# Ranking minibinder variants against a DUF1851 protein

The target is a DUF1851 domain-containing protein from Saprospirales, and the binder is a helical minibinder of 80 residues.

Target sequence: MHSIEPHFRWRDEYMAEQDERSPFYGREYSEFYFENKIYNYLIHPQWDEFGSETLYLKILFVDYERGYAIIELIGEWNDTLNNDMGCLKDELLDLLQGEGIRYFLLIMENVLNFHGSDDSYYEAFVEDLDEEEGWCCFLNLRQHLSDEMEAHDLHEHIYFGAPFNELNWRPQKPLHLFLQIKEKIRAMDEPVYFLD

Starting binder: LPRKYRIVLQVAEQIADAMSPADRELLMNYYNSFASLLASPNATQQDKEDSYELLIDYIYDWLRNDGGGLAEEYLAALAQ

The two are predicted to dock like this:
Amino acid sequence: MHSIEPHFRWRDEYMAEQDERSPFYGREYSEFYFENKIYNYLIHPQWDEFGSETLYLKILFVDYERGYAIIELIGEWNDTLNNDMGCLKDELLDLLQGEGIRYFLLIMENVLNFHGSDDSYYEAFVEDLDEEEGWCCFLNLRQHLSDEMEAHDLHEHIYFGAPFNELNWRPQKPLHLFLQIKEKIRAMDEPVYFLD
Amino acid sequence: LPRKYRIVLQVAEQIADAMSPADRELLMNYYNSFASLLASPNATQQDKEDSYELLIDYIYDWLRNDGGGLAEEYLAALAQ
């Protein structure tokens, strides 16, 4: 787990610790001192905490002009233990949305477990996005998590599932990933894309 | 369809077989995304232009670094 670091290839274009509108503005990261943990496993110091004991993240890119953010997550998403959705909304998503972000791409391939509660925080977040014609999408979500999220009716609020999985996103530029996902979502909503 | 859009799609189609499997996968991802935007009734003109720039910049980079004997012909085609 400590060998897994957040995606670094976009840092020549965006760093959250240098973004005055980011909640992580001014943070410094050690290459040598590992303190953060998911249970008993040390994690790479480049991951940011936001109030969860089991879930960490990194803002990989923000484009305030086009209104999208790409966020990579690691660990366990636990709404029951940590109120993770509520914490994420309060500490990050609302702040970015207040700066004009309305398209949220969450890269979920390193999120190994999900423990749901009710969907009220998800519904509240997405209702705010819907007013701006925005959305939230989970990318590369593991099948086990997808099944559990559907059991909690999260598919009524969040885009996830087969069209958004097995993406080779790391070699792409952020803008391409955004446009690719935006078009996939648009195609799901238009009848012409469902014809043979 | 603007001539520049048609040319970049044609060049992508013609150079794909000369690329490594990894480069071709990424090229086809850019190509398919752009083609889908062009066919979409609700895609904005800005999204189309952004996707065009991503595809043509990728092709330029590949031609300059890896295109070998293909570079002169296809760089000239894109410059039209």

Every structure and outcome here comes from computational prediction, and none has been confirmed by experiment.

The starting binder lays its second and third helices against a target helix that includes Leu175 through Arg186. From binder helix 2, Tyr30 rests against target His176, Asn29 hydrogen-bonds to His176 and Gln180, and Ser36 and Leu37 meet Glu183. Binder Glu25 and Leu26 reach a target loop at Asn168 and Pro171.

In the binder's connecting loop, Asn42 hydrogen-bonds to target Glu190. On helix 3, Asp47 and Asp50 form salt bridges with target Lys182 and Arg66, respectively, while Leu54 nestles against target Lys173, Leu175 and His176.

Each round compares a variant with the current lead, the best design so far.

## Round 1: S33V

With S33V, predicted affinity is higher than for the starting design. Binder Ser33, on helix 2, only grazes target His176, Leu179 and Gln180, whereas valine fits against all three. Its branched, nonpolar side chain probably fills space that serine leaves open, outweighing the loss of binder Asn29's hydrogen bond to His176. This variant becomes the current lead.

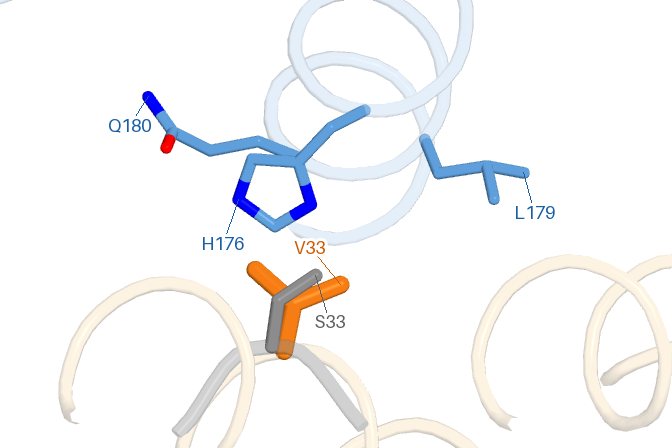
S33V beside target His176, Leu179 and Gln180, with the old side chain in gray, the new one in orange and target residues in blue. Only one of the repeated predictions is pictured each time, with dashes for its possible hydrogen bonds; some don't hold up in repeat predictions, and the text doesn't count them.

## Round 2: V33Q and S51W

Applied to the current lead, V33Q and S51W strongly disfavor binding in the prediction. Beforehand, binder Val33 is snug against the target helix and Ser51, on helix 3, just brushes target Leu179. The variant cannot be placed reliably, so its contacts are unknown. Two larger side chains may crowd the interface, but neither can be blamed alone.

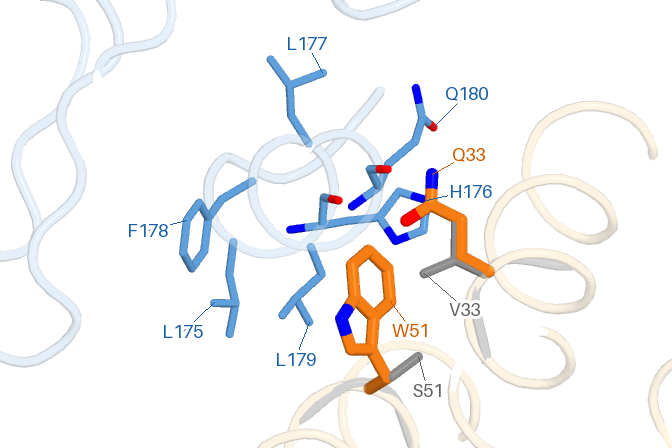
V33Q and S51W laid onto the earlier design's pose, beside target residues Leu175 through Gln180.

## Round 3: N29S, N42R and I56R

After N29S, N42R and I56R, the binder is predicted to bind tighter. Ser29 restores the hydrogen bond to target His176 that Asn29 had lost, suggesting that a short polar group fits well beside Val33. Binder position 42 only skims target Arg186 and Glu190 before and after, position 56 on helix 3 has no steady contact, and Leu37 loses its hold on target Glu183. The credit cannot be divided, and all three mutations carry forward.

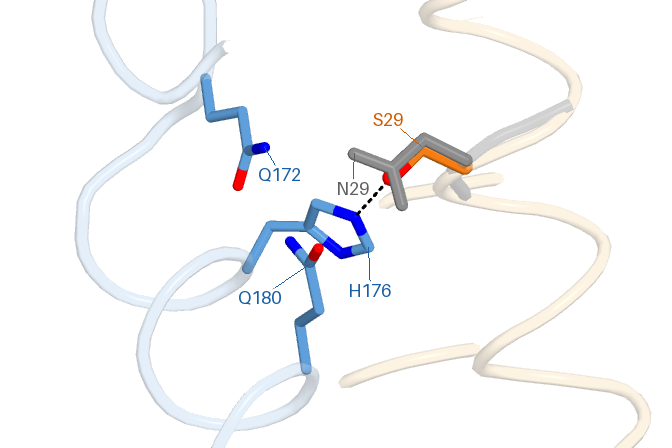
N29S with target Gln172, His176 and Gln180.

## Round 4: D47E and Y52W

The binder is changed by D47E and Y52W, and predicted binding is enhanced. Glu47 keeps aspartate's contacts with target Leu179 and Lys182 and adds a salt bridge to Arg186, plausibly because it reaches one carbon farther. Position 52, also on helix 3, makes no lasting target contact with either ring.

Elsewhere, binder Tyr30 gains a hydrogen bond to the target's Lys173 backbone, and Leu37 and Arg42 settle against target Glu183 and Arg186, respectively. Binder Ser40 loses its hydrogen bond to Arg186. Both mutations join the current lead.

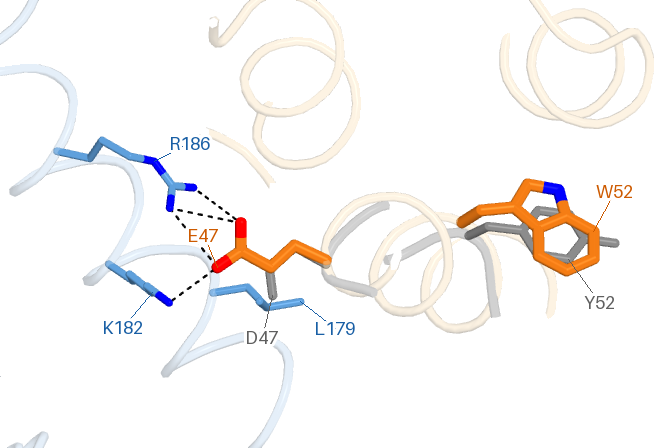
D47E and Y52W, shown with target Leu179, Lys182 and Arg186.

## Round 5: E25V and L37W

Where E25V and L37W are made, modelled affinity drops sharply. Val25 gives up a faint contact with target Asn168. Binder Leu37 leans only on target Glu183, while tryptophan spreads across Lys182, Glu183 and Arg186 and hydrogen-bonds to the Leu179 backbone. However, binder Leu26, Tyr30 and Arg42 each lose an interaction. The bulky ring may gain its contacts at the expense of the wider fit, though its effect is not isolated.

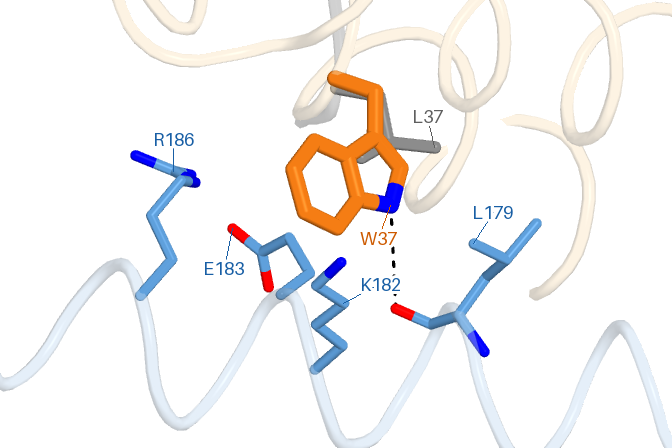
L37W with target Leu179, Lys182, Glu183 and Arg186.

## Round 6: E25D

The E25D variant roughly matches the current lead in predicted binding. Binder Glu25 hardly reaches target Asn168, and the shorter aspartate has no steady partner. That contact at the interface's edge seems to matter little, and Glu25 stays.

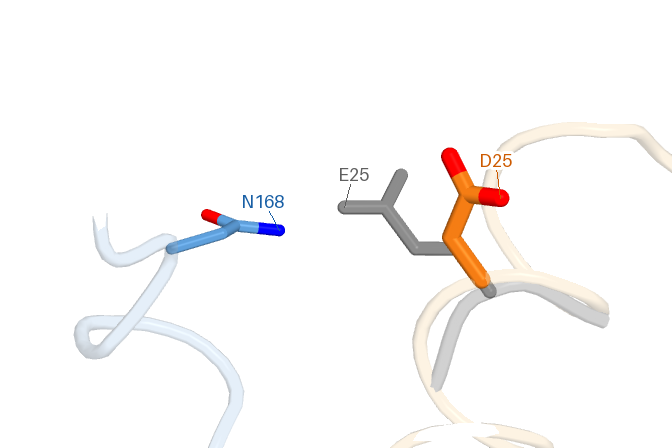
E25D with target Asn168.

## Round 7: S29D, V33L and R42N

For S29D, V33L and R42N together, computed affinity is lower than the current lead's. Binder Asp29 still hydrogen-bonds to target His176, now through its own backbone, and Leu33 touches the same residues as valine. Asn42 replaces arginine's salt bridge to target Glu190 with a hydrogen bond and loses the contact with Arg186. Removing that charge pair could explain the decline, though the other mutations may contribute.

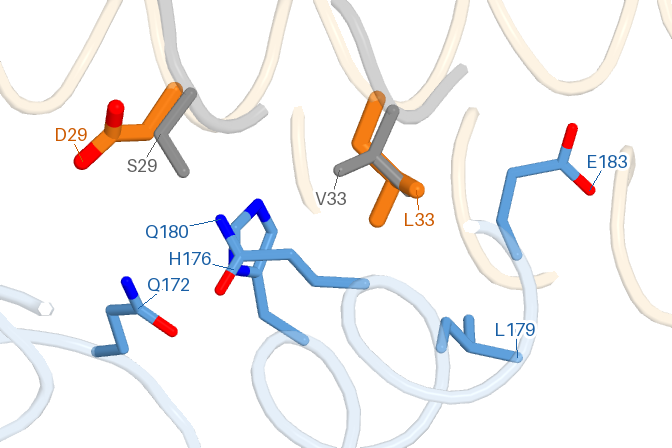
V33L and S29D with target Gln172, His176, Leu179, Gln180 and Glu183.

## Round 8: S29Q, R42Y and A43W

Introducing S29Q, R42Y and A43W is predicted to disfavor binding. Gln29 hydrogen-bonds to target Gln172 and Gln180 in place of His176. In the binder loop, Tyr42 lies against target Arg186 and Tyr193 but cannot form the Glu190 salt bridge. Trp43 engages target Lys182 and Glu183, where alanine only grazed Arg186.

Meanwhile, binder Ser36 loses its hydrogen bond to Glu183, and Glu47 lets go of target Leu179 and Arg186. The new rings may be displacing more useful interactions.

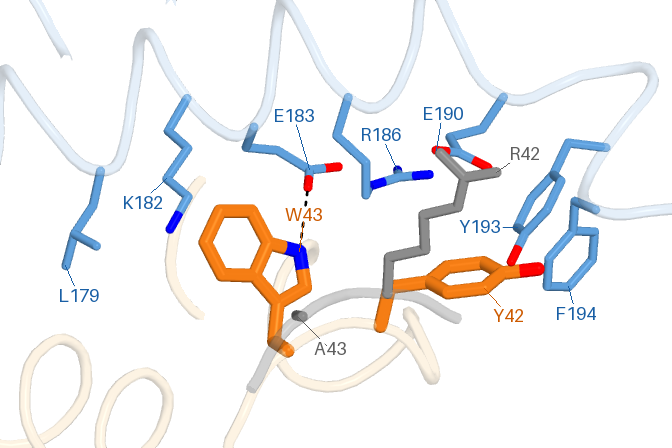
R42Y and A43W with target residues including Lys182, Glu183, Arg186, Glu190 and Tyr193.

## Round 9: E25S, V33Q and L37N

After E25S, V33Q and L37N, the binder is expected to bind far more loosely. Ser25 has no steady contact, Gln33 keeps target His176 and Leu179 but loses Gln180, and Asn37 scarcely reaches Glu183. Binder Glu47 also comes away from Leu179. Since position 25 lost its contact harmlessly in round 6, the polar replacements at 33 and 37 are the likelier causes.

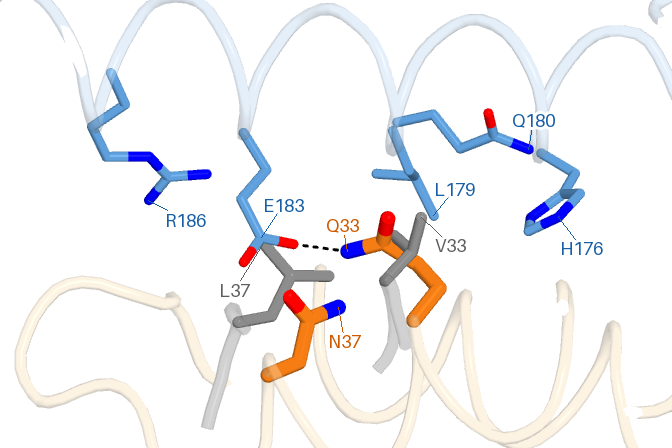
V33Q and L37N with target His176, Leu179, Gln180, Glu183 and Arg186.

## Round 10: S40R

Changing the binder by S40R has no net effect on predicted binding. Ser40, in the loop, makes only glancing contacts. Arginine forms a salt bridge with target Glu183, lies along Arg186 and Ala187, and hydrogen-bonds to the Glu190 backbone. It also puts positive charge near Arg186, and binder Leu37 loses contact with Glu183. Gains and costs may cancel, and the current lead keeps serine.

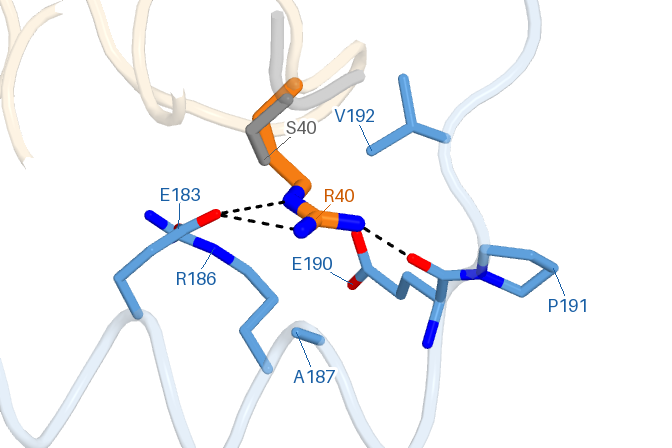
S40R with target residues including Glu183, Arg186, Ala187 and Glu190.

## Round 11: Y30W and L54Q

With Y30W and L54Q in place, predicted affinity falls steeply. Trp30 still meets target His176 but loses tyrosine's hydrogen bond to the Lys173 backbone. Gln54 retains only Leu175 from leucine's contacts with target Lys173, Leu175 and His176. Both mutations weaken the fit to the same patch, so either could be responsible.

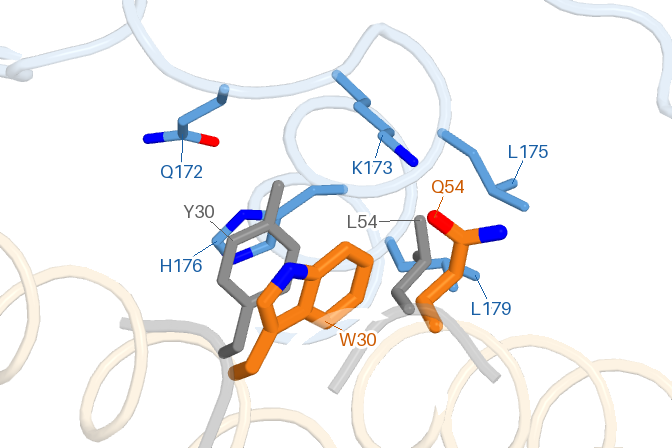
L54Q and Y30W with target Gln172, Lys173, Leu175, His176 and Leu179.

## Round 12: S29D and D50Q

The pair S29D and D50Q greatly underperforms the current lead in modelled binding. Asp29 again bonds to target His176 through its backbone. Gln50 stays against target Leu175 but, being neutral, loses the salt bridge to Arg66. Binder Ser36's hydrogen bond and Arg42's salt bridge also disappear. The Arg66 pairing looks valuable, although S29D also features in the unfavorable round 7 and may share the blame.

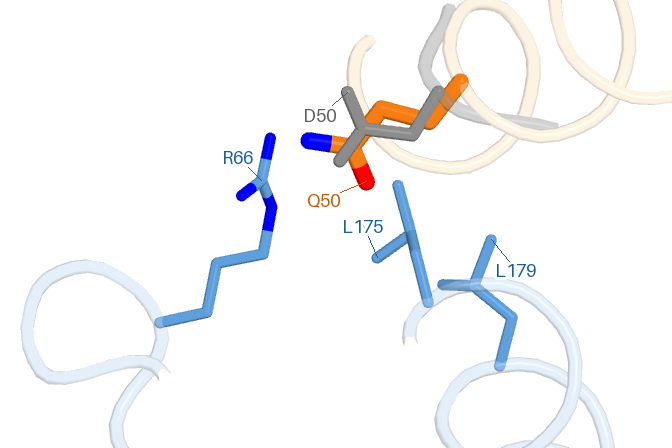
D50Q with target Arg66, Leu175 and Leu179.

## Round 13: S29Q and S36R

With S29Q and S36R, predicted affinity is similar to the current lead's. Gln29 trades the hydrogen bond to target His176 for bonds to Gln172, Gln180 and the Asn168 backbone. Arg36 stays against target Glu183 but loses serine's hydrogen bond, and no salt bridge appears despite the opposite charges. The changes may be individually mild or may offset each other. Neither is kept.

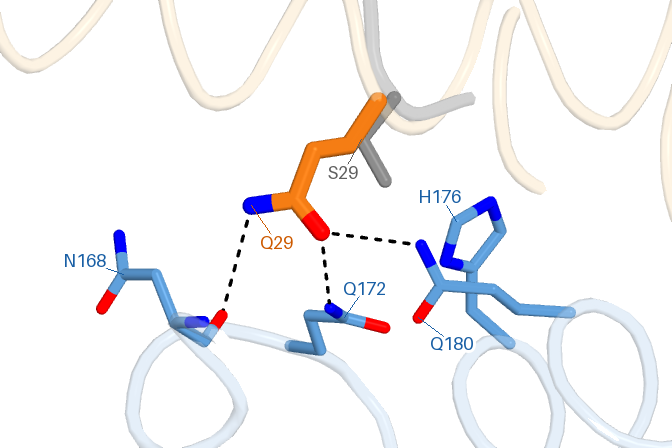
S29Q with target Asn168, Gln172, His176 and Gln180.

## Round 14: S29E, Y30L and L54I

Applied together, S29E, Y30L and L54I strongly disfavor computed binding. Glu29 shifts from target His176 to Gln180. Leu30 still touches His176 but has no hydroxyl to offer the Lys173 backbone, and Ile54 keeps Leu175 and His176 while losing Lys173. As in round 11, both binder contacts with Lys173 vanish, which suggests that this target loop is an important anchor.

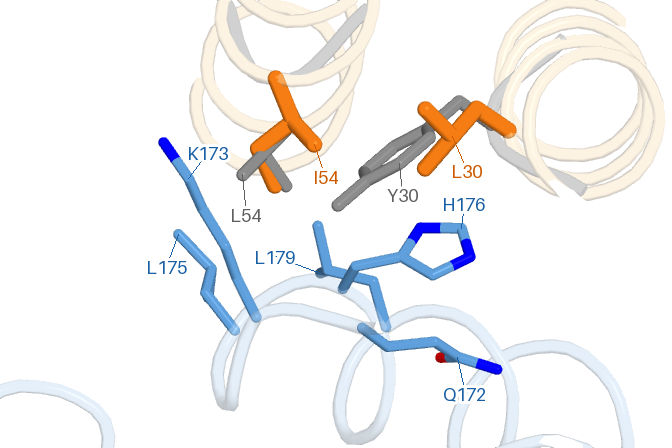
L54I and Y30L with target Gln172, Lys173, Leu175, His176 and Leu179.

## Round 15: R42E and E47D

After R42E and E47D, the binder is predicted to bind more loosely. Glu42 loses the salt bridge to target Glu190, whose charge it now shares, and only brushes Arg186. Asp47 keeps target Leu179 and Lys182 but no longer pairs with Arg186. Binder Ser40 regains its hydrogen bond and Tyr30 loses its own, reversing changes from round 4. This fits a benefit from glutamate's reach at 47, though the charge reversal at 42 may matter as much.

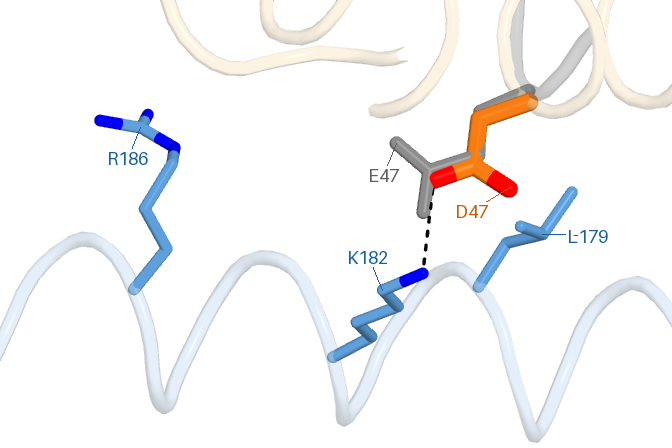
E47D with target Leu179, Lys182 and Arg186.

## Round 16: S29H, S40N and A43D

The binder receives S29H, S40N and A43D, and predicted binding is severely impaired. In the current lead, Ser29 bonds to target His176, while Ser40 and Ala43 sit lightly near Arg186. No dependable pose emerges for the variant, so contacts cannot explain the result.

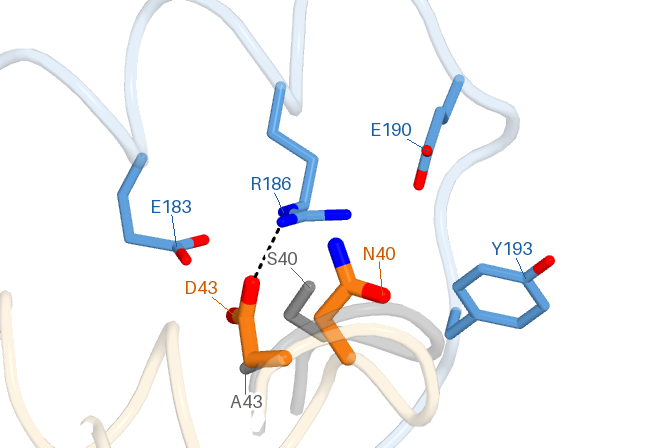
S40N and A43D with target Glu183, Arg186, Glu190 and Tyr193.

## Round 17: Y30D, L37H and A39T

Where Y30D, L37H and A39T are made, computed affinity plunges. Asp30 touches and hydrogen-bonds to target His176 but loses the Lys173 backbone bond. His37 adds contact with target Leu179 and a hydrogen bond to Glu183, while binder Glu47 leaves Leu179 and sits near the like-charged Glu183. Position 39 on helix 2 has no steady contact either way. Losing tyrosine and disturbing Glu47 are both plausible costs.

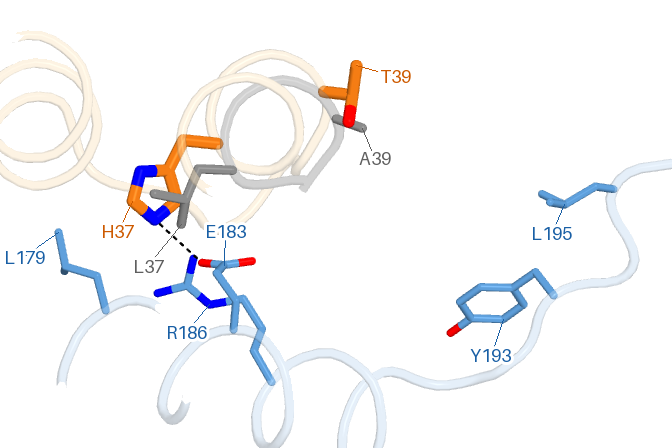
L37H and A39T with target Leu179, Glu183, Arg186, Tyr193 and Leu195.

## What this target wants from a binder

The best design overall is the round 4 variant, carrying N29S, S33V, N42R, D47E, Y52W and I56R. It ranks far above the start, and its interface is predicted with confidence.

Final binder: LPRKYRIVLQVAEQIADAMSPADRELLMSYYNVFASLLASPRATQQEKEDSWELLRDYIYDWLRNDGGGLAEEYLAALAQ

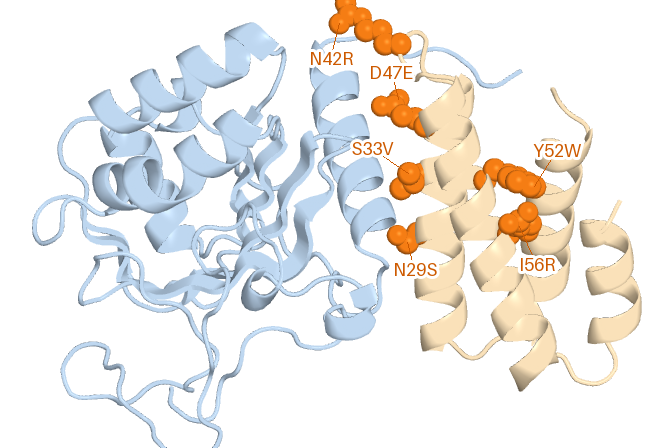
The final complex, with the target in pale blue, the binder in pale orange and side chains that differ from the start as orange spheres.

The predictions favor a closely fitted, largely nonpolar center. Binder Val33, the only improvement isolated by a single mutation, covers target His176, Leu179 and Gln180. Binder Tyr30 and Leu54 hold the patch from Lys173 to His176, with tyrosine supplying both a ring and a hydrogen bond. On either side, binder Leu26 meets target Pro171 and Gln172, Leu37 meets Glu183, and Pro41 meets Glu190 and Tyr193.

Around that center, they favor complementary charges: binder Asp50 for target Arg66, Glu47 for Lys182 and Arg186, and Arg42 for Glu190. Serines at binder positions 29 and 36 supply hydrogen bonds, though glutamine and arginine together do about as well. Positions 25 and 40 tolerate the single changes tried, and Trp52 and Arg56 have no demonstrated role of their own.

The predictions argue against glutamine at 33, bulky or polar replacements at 37, giving up the Lys173 contacts, and removing the salt bridges, although these warnings all come from combined mutations. Extra contacts from a larger side chain are a poor guide here when they displace interactions the binder already makes.